Target, holo-[acyl-carrier-protein] synthase from Bacilli: MILGVGTDLVEINRIKNNYLRLAERVLTDKELKLFSEFQNEKRKLEYLAGRFAAKEAYAKALGTGIGDVSFKDIEVLHDELGKPYINVQNDTKVHLSISHTEQYAIAFVIIEK

Starting binder, a nanobody (VHH): EVQLVESGGGLVKPGGSLRLSCAASGFTFSSYTMAWFRQAPGKEREFVSAIDSDGSTYYADSVKGRFTISRDNAKNSLYLQMNSLRAEDTAVYYCARIVFVQGNPRRIIPLYWGQGTLVTVSS

This is the structural model for those sequences.
Amino acid sequence: MILGVGTDLVEINRIKNNYLRLAERVLTDKELKLFSEFQNEKRKLEYLAGRFAAKEAYAKALGTGIGDVSFKDIEVLHDELGKPYINVQNDTKVHLSISHTEQYAIAFVIIEK
Amino acid sequence: EVQLVESGGGLVKPGGSLRLSCAASGFTFSSYTMAWFRQAPGKEREFVSAIDSDGSTYYADSVKGRFTISRDNAKNSLYLQMNSLRAEDTAVYYCARIVFVQGNPRRIIPLYWGQGTLVTVSS
Repeated sequence: MILGVGTDLVEINRIKNNYLRLAERVLTDKELKLFSEFQNEKRKLEYLAGRFAAKEAYAKALGTGIGDVSFKDIEVLHDELGKPYINVQNDTKVHLSISHTEQYAIAFVIIEK
Repeated sequence: EVQLVESGGGLVKPGGSLRLSCAASGFTFSSYTMAWFRQAPGKEREFVSAIDSDGSTYYADSVKGRFTISRDNAKNSLYLQMNSLRAEDTAVYYCARIVFVQGNPRRIIPLYWGQGTLVTVSS
């Protein structure tokens, strides 16, 4: 049963100017570790924008928005093939897809039981 | 980091009472919906009760009228007063921070769990 659906679009230029501060507020410790390993700013920005969009989309799928769930409550990891997923500690199934252009990141989330 | 630590479990005779406590830290306790779940041996974890940030309470049918959930936001603590205990109430009881999906109290997603406290109701 689908419990909720959410999507979010992030304009990368809107996060450029202060992205290190945004990363510290949005990313979990595991996400920050990977973020810090990227060598160039373009990769850092794509990663951050994608994770930010994914967390916003998840909160929308819950129907709460960011507020009743914080950015640090939502952890987006990747499997061995690099596919992103949301790490949950409950019996829901969370489907996540992230896409980028040079200008935008978009995320789509379905929560089902 | 979010921590939830339950206490107050123990052995009690049928008809008796216990009060469970949950100490919360690592988040603004007053802003979140909190809940109790329980898990009997060999069974799935089940919802017991919830209390939202506004103080509204929700109960599973099996405990309604016998159990009372409460919170003390000044002490960052969640409570469950369990009266008229029965053998079927025997379980490990868990404190949880939850969300209601789309505001629906029948659709609950737990985000964080405590370690649990054992309640045994036995002659």

The target site comprised helical residues Ala61, Leu62 and Asp73, a strand bearing Leu3, and loops around Asp68 and Asn90. The nanobody engaged it mainly through CDR3. Numbering is sequential along each chain, rather than following an antibody scheme. All structures and effects were computed from models of the interface, not measured.

## Design 1: V101A and Q102N

Introducing V101A and Q102N into the starting CDR3 caused a large predicted loss of affinity. Val101 had packed against target Leu3 and Leu62, while Gln102 had hydrogen-bonded to the target backbone at Ala61 and Leu62. Both side chains became shorter, but no reliable complex emerged to show which mattered.

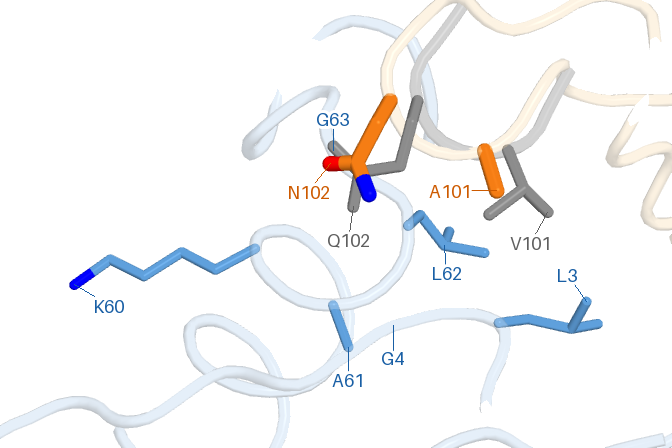
V101A and Q102N (old side chains gray, new orange) near target Leu3, Ala61 and Leu62 (blue). Dashes in these pictures mark polar contacts in a single prediction; the text goes by what most predictions agree on, which may be fewer bonds.

## Design 2: P110L and L111I

Predicted affinity fell sharply with P110L and L111I. In the starting CDR3, the Pro110 backbone hydrogen-bonded to target Asn90, and Leu111 rested against target Val69. The variant could not be placed confidently. Losing proline's rigid ring or branching the next side chain closer to the backbone may have distorted the loop.

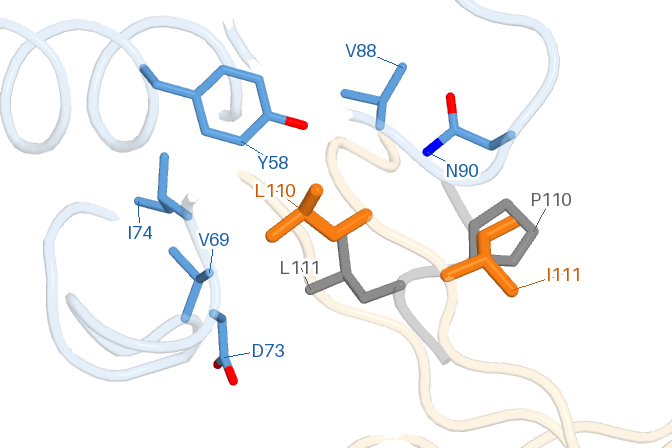
P110L and L111I, overlaid on the earlier pose, near target Val69 and Asn90.

## Design 3: V99E and Y112K

V99E with Y112K was predicted to impair binding severely. Val99 had contacted target Leu62, and Tyr112 had both packed against and hydrogen-bonded to target Asp73. The new binding mode was uncertain, but placing a charge against leucine was a plausible cost.

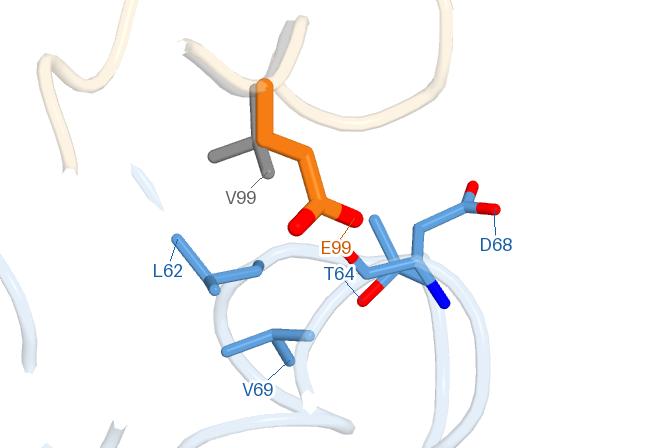
V99E, overlaid on the earlier pose, near target Leu62 and Asp68.

## Design 4: V99R and R107L

V99R and R107L gave a large predicted loss, with no dependable pose. Arg107 had only grazed target Met1, Ile2 and Leu3. Both charges tried at binder position 99 had fared badly, suggesting that target Leu62 needed a nonpolar partner, although neither substitution was tested alone.

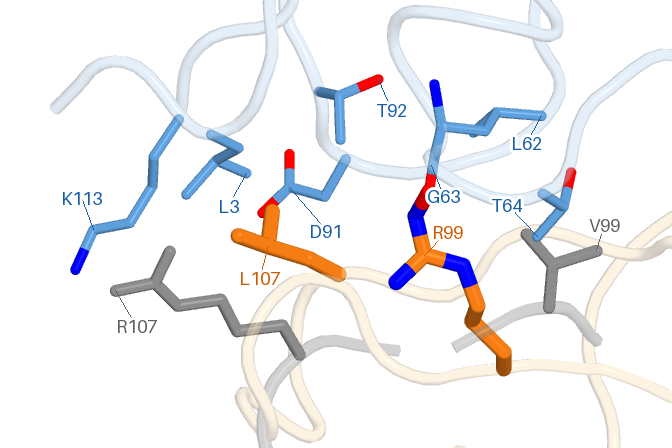
V99R and R107L near target Leu3 and Leu62.

## Design 5: I109V and P110L

Pairing I109V with P110L greatly decreased predicted affinity. Ile109 had packed against target Leu62 and Thr92, and the new contacts could not be assigned. P110L was shared with design 2, making it the likelier cause.

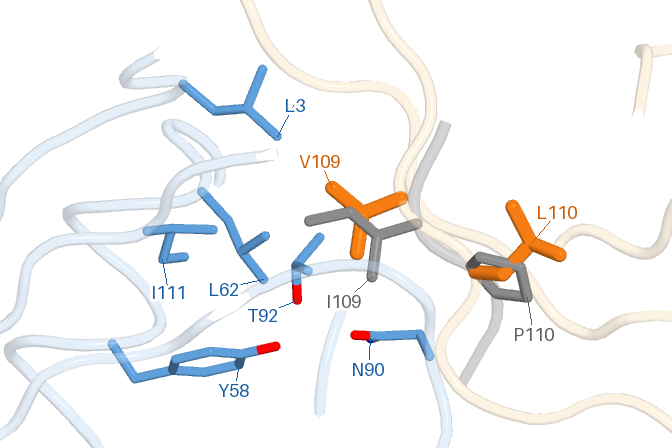
I109V and P110L near target Leu62, Asn90 and Thr92.

## Design 6: Y32L and V101L

Y32L in CDR1 and V101L in CDR3 were predicted to impair binding. The first removed a ring that had lain against target Asp68, and the second added bulk where valine had met target Leu3 and Leu62. Without a trustworthy pose, the cause remained unclear.

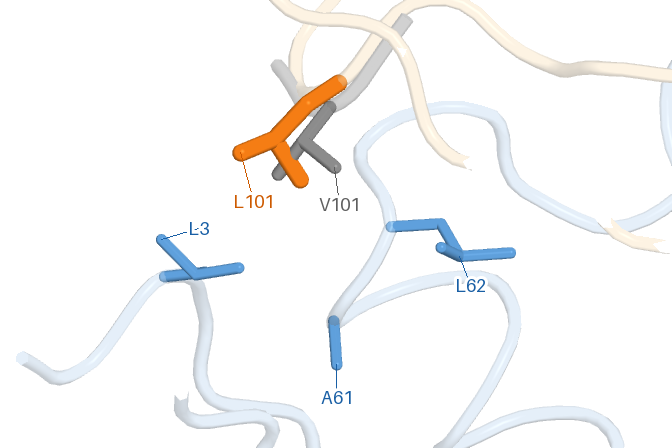
V101L near target Leu3, Ala61 and Leu62.

## Design 7: Q102N and R107N

Q102N with R107N increased predicted affinity. Asn102 kept the backbone-to-backbone hydrogen bond with target Leu62 but lost glutamine's bond to target Ala61, while Asn107 only brushed target Leu3. These contacts did not explain the gain, though the result cast suspicion on V101A in design 1. Both substitutions were carried forward in the best design so far.

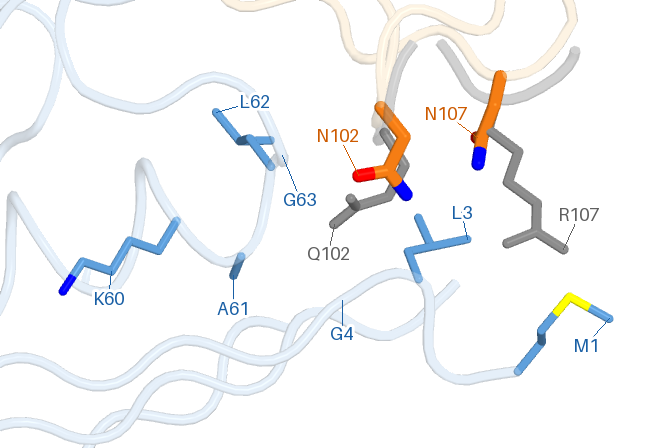
Q102N and R107N near target Leu3, Ala61 and Leu62.

## Design 8: N102D and Y112F

Adding N102D and Y112F to design 7 produced a predicted loss. Asp102 retained the backbone bond to target Leu62. Phe112 still lay against target Asp73 but lacked the hydroxyl needed to hydrogen-bond to it. That missing bond may explain the loss, although the new charge could also have contributed.

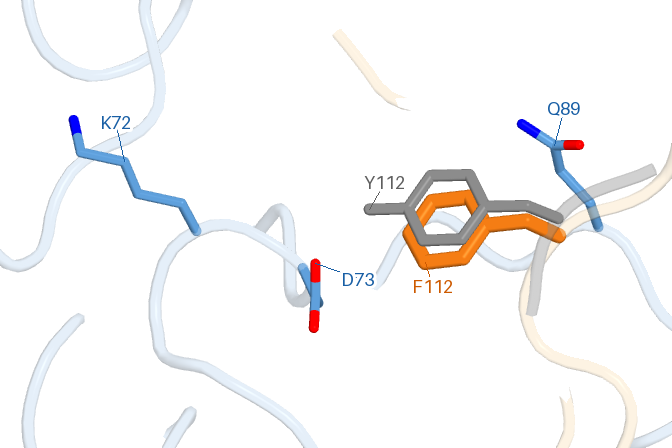
Y112F near target Lys72, Asp73 and Gln89.

## Design 9: Y32S and V101L

Predicted affinity decreased with Y32S and V101L. Leu101 packed more fully than valine against target Leu3 and Leu62, but the small Ser32 scarcely reached target Asp68. Binder Arg97 gained a hydrogen bond to that aspartate's backbone. However, binder Tyr112 traded its contacts with target Asp73 for packing against Gln89, and framework Trp113 lost its bond to the target Gln89 backbone. These losses apparently outweighed the added contacts.

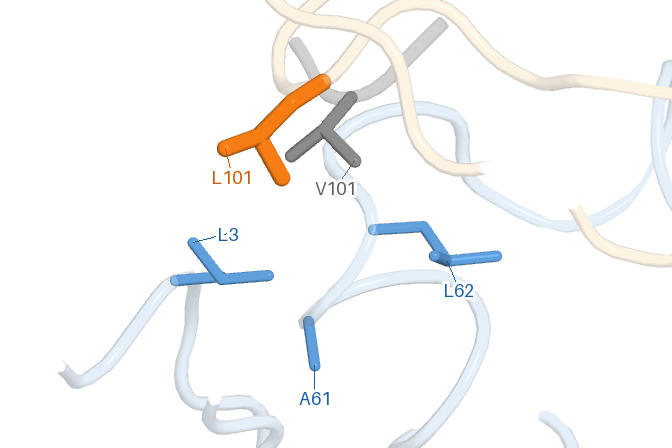
V101L beside target Leu3 and Leu62.

## Design 10: Y32K and N107F

Y32K and N107F brought a large predicted gain. Like tyrosine, Lys32 packed against target Asp68, now with a complementary charge, and Phe107 settled against target Met1. Binder Arg97 gained a bond to the target Asp68 backbone, and binder Trp113 added packing against target Gln89. Charge attraction, hydrophobic burial or both may have helped. This became the best design so far.

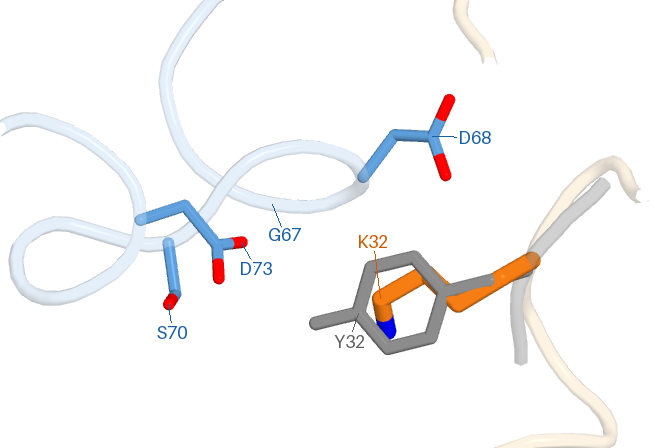
Y32K near target Gly67, Asp68 and Ser70.

## Design 11: D52N and I109V

D52N and I109V were predicted to improve binding over design 10. Position 52, in CDR2, made no consistent target contact before or after. The smaller Val109 kept contact with target Leu62 but not Thr92, while binder Val99 and Val101 gained packing against the same leucine. The loop may have fitted more closely, though removing a negative charge could also have mattered. Both substitutions were carried forward.

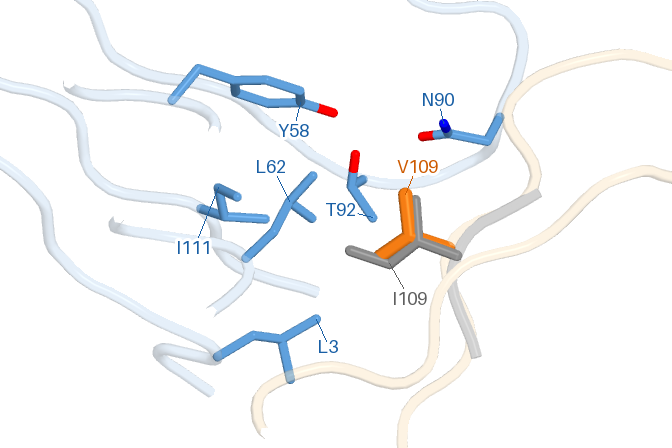
I109V near target Leu3, Leu62 and Thr92.

## Design 12: K32Y and V109I

Restoring two starting residues through K32Y and V109I decreased predicted affinity relative to design 11. Tyr32 contacted target Asp68 more fully than lysine had, and Ile109 still met target Leu62. Yet binder Arg97 lost its bond to the target Asp68 backbone, and binder Leu111 lost its packing against target Val69. These indirect changes may have been the cost.

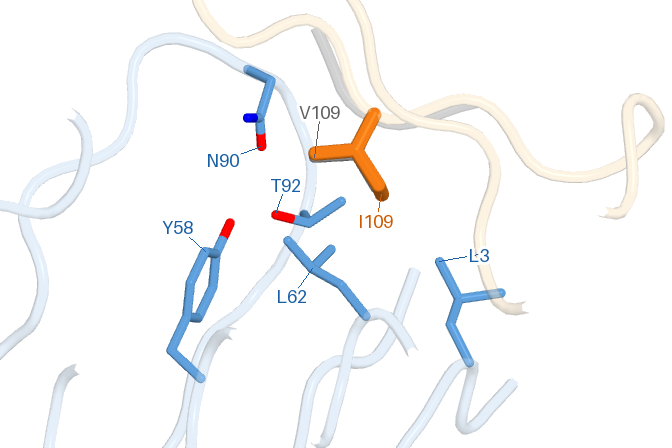
V109I near target Tyr58, Leu62 and Thr92.

## Design 13: K32Y and V101A

A large predicted loss followed K32Y with V101A. Tyr32 only skimmed target Gly67 and Asp68, and Ala101 kept just a trace of valine's packing against the target leucines. Binder Arg97 again lost its bond to target Asp68, while the binder Ile108 backbone gained one to target Lys113. Together with design 1, this suggested that alanine was too small at position 101.

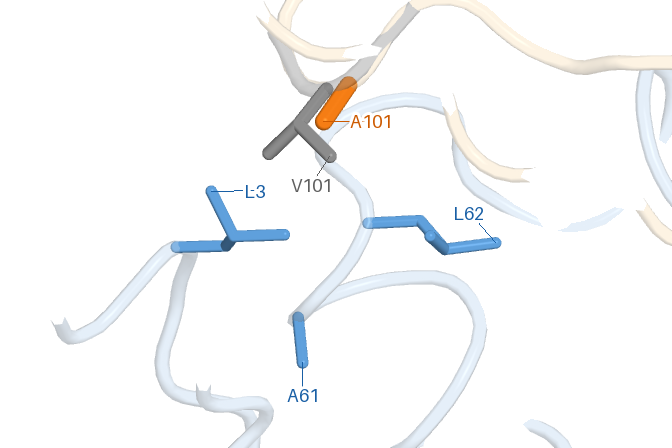
V101A near target Leu3 and Leu62.

## Design 14: S31D and V109F

S31D and V109F were predicted to impair binding greatly, and no reliable complex was obtained. Ser31, in CDR1, had lightly touched target Asp68, so aspartate there may have been repelled. Phenylalanine may also have been too bulky for the space Val109 occupied beside target Leu62.

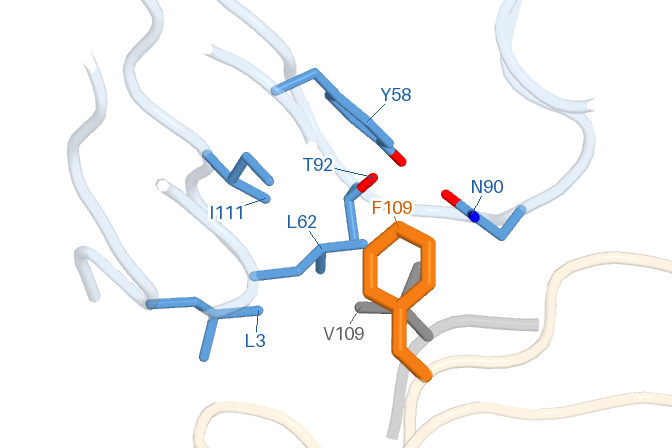
V109F near target Leu3, Tyr58 and Leu62.

## Design 15: N102V and F107L

Predicted affinity dropped steeply with N102V and F107L. Val102 preserved the backbone bond to target Leu62 and added packing against target Gly63 and Thr64. Leu107, however, hardly reached target Leu3, whereas phenylalanine had covered both Met1 and Leu3. Binder Val101 and Leu111 also lost their packing, suggesting a wider loosening of the hydrophobic interface.

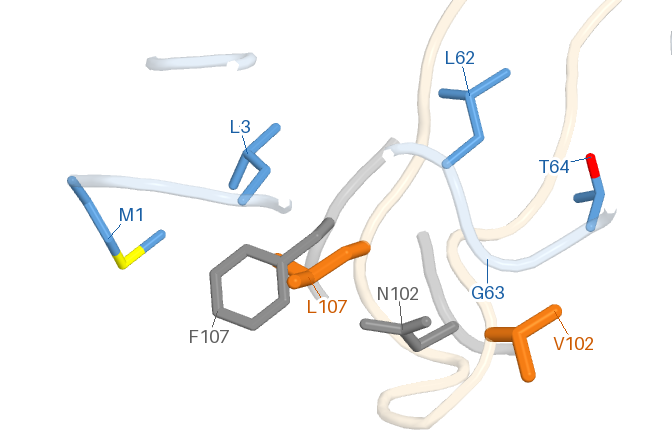
N102V and F107L near target Met1, Leu3, Leu62 and Thr64.

## Design 16: F107D and P110G

F107D with P110G gave a predicted loss. Asp107 packed against target Leu3 but no longer Met1. Gly110 kept the backbone bond to target Asn90 without proline's packing. A new bond from the binder Ile108 backbone to target Lys113 apparently did not offset the reduced contact and probable added flexibility.

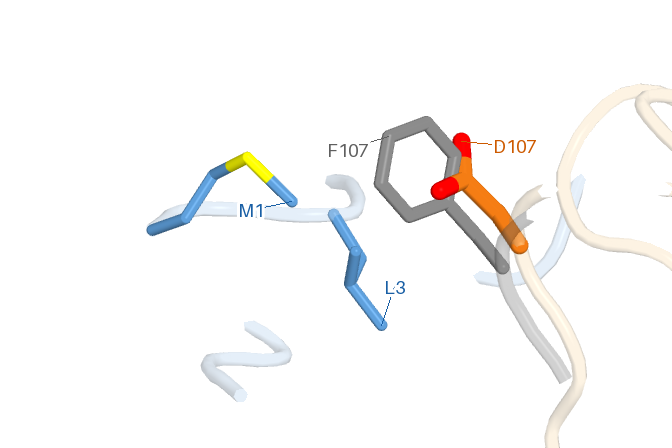
F107D near target Met1 and Leu3.

## Design 17: R97Y and N102E

R97Y and N102E sharply decreased predicted affinity, leaving the pose unresolved. Arg97 had formed a salt bridge with target Asp73 and a hydrogen bond to the target Asp68 backbone. Uncharged tyrosine cannot form that bridge, a likely cost, although the effect of Glu102 could not be separated.

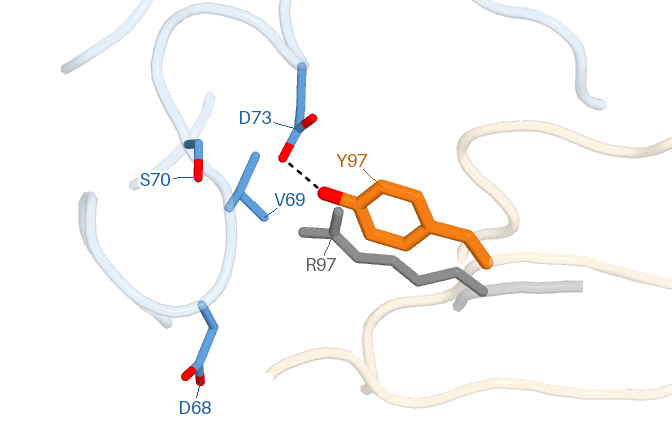
R97Y near target Asp68 and Asp73.

## Design 18: K32H and F107V

K32H and F107V were predicted to impair binding. His32 hydrogen-bonded to the backbone of target Asp68, a residue lysine had only grazed. Val107 retained packing against target Leu3 but not Met1. Losing the aromatic ring or lysine's charge may have outweighed the new bond.

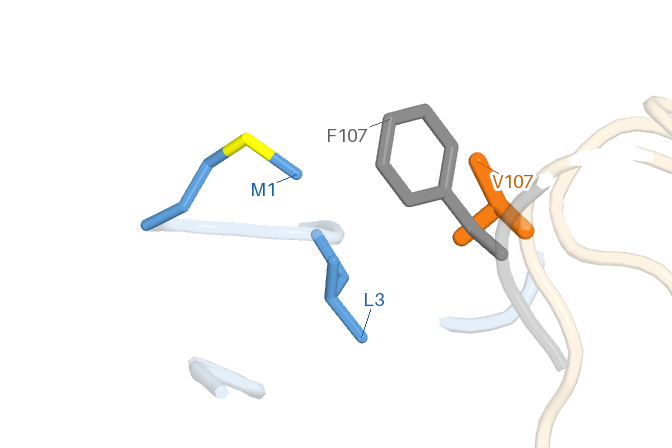
F107V near target Met1 and Leu3.

## Overall result

Design 11 was the best overall, with a large predicted gain over the start. It carried Y32K, D52N, Q102N, R107F and I109V.

Final sequence: EVQLVESGGGLVKPGGSLRLSCAASGFTFSSKTMAWFRQAPGKEREFVSAINSDGSTYYADSVKGRFTISRDNAKNSLYLQMNSLRAEDTAVYYCARIVFVNGNPRFIVPLYWGQGTLVTVSS

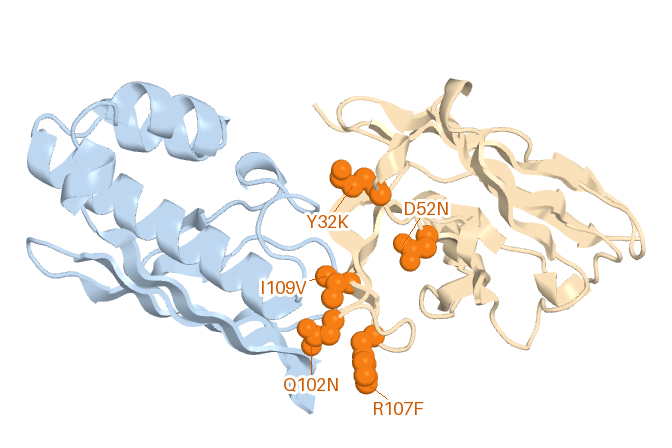
The final complex, with the target pale blue, the binder pale orange and side chains that differ from the start as orange spheres.

The predictions favored a CDR3 that covered the target's hydrophobic surface with closely fitted side chains: valines at 99, 101 and 109 around target Leu62, Phe107 across target Met1 and Leu3, and Leu111 against target Val69. Polar contacts completed the interface. Binder Arg97 and Tyr112 supplied a positive charge and a hydroxyl for target Asp73, the backbones of Asn102 and Pro110 bonded to target Leu62 and Asn90, and Trp113 bonded to the target Gln89 backbone. The leading designs also placed Lys32 near target Asp68.

Because substitutions came in pairs, individual preferences remained inferences. Within the binder, the predictions disfavored charge at 99, alanine at 101, an aromatic ring at 109, smaller replacements for Phe107, and the loss of Arg97, Pro110 or the Tyr112 hydroxyl.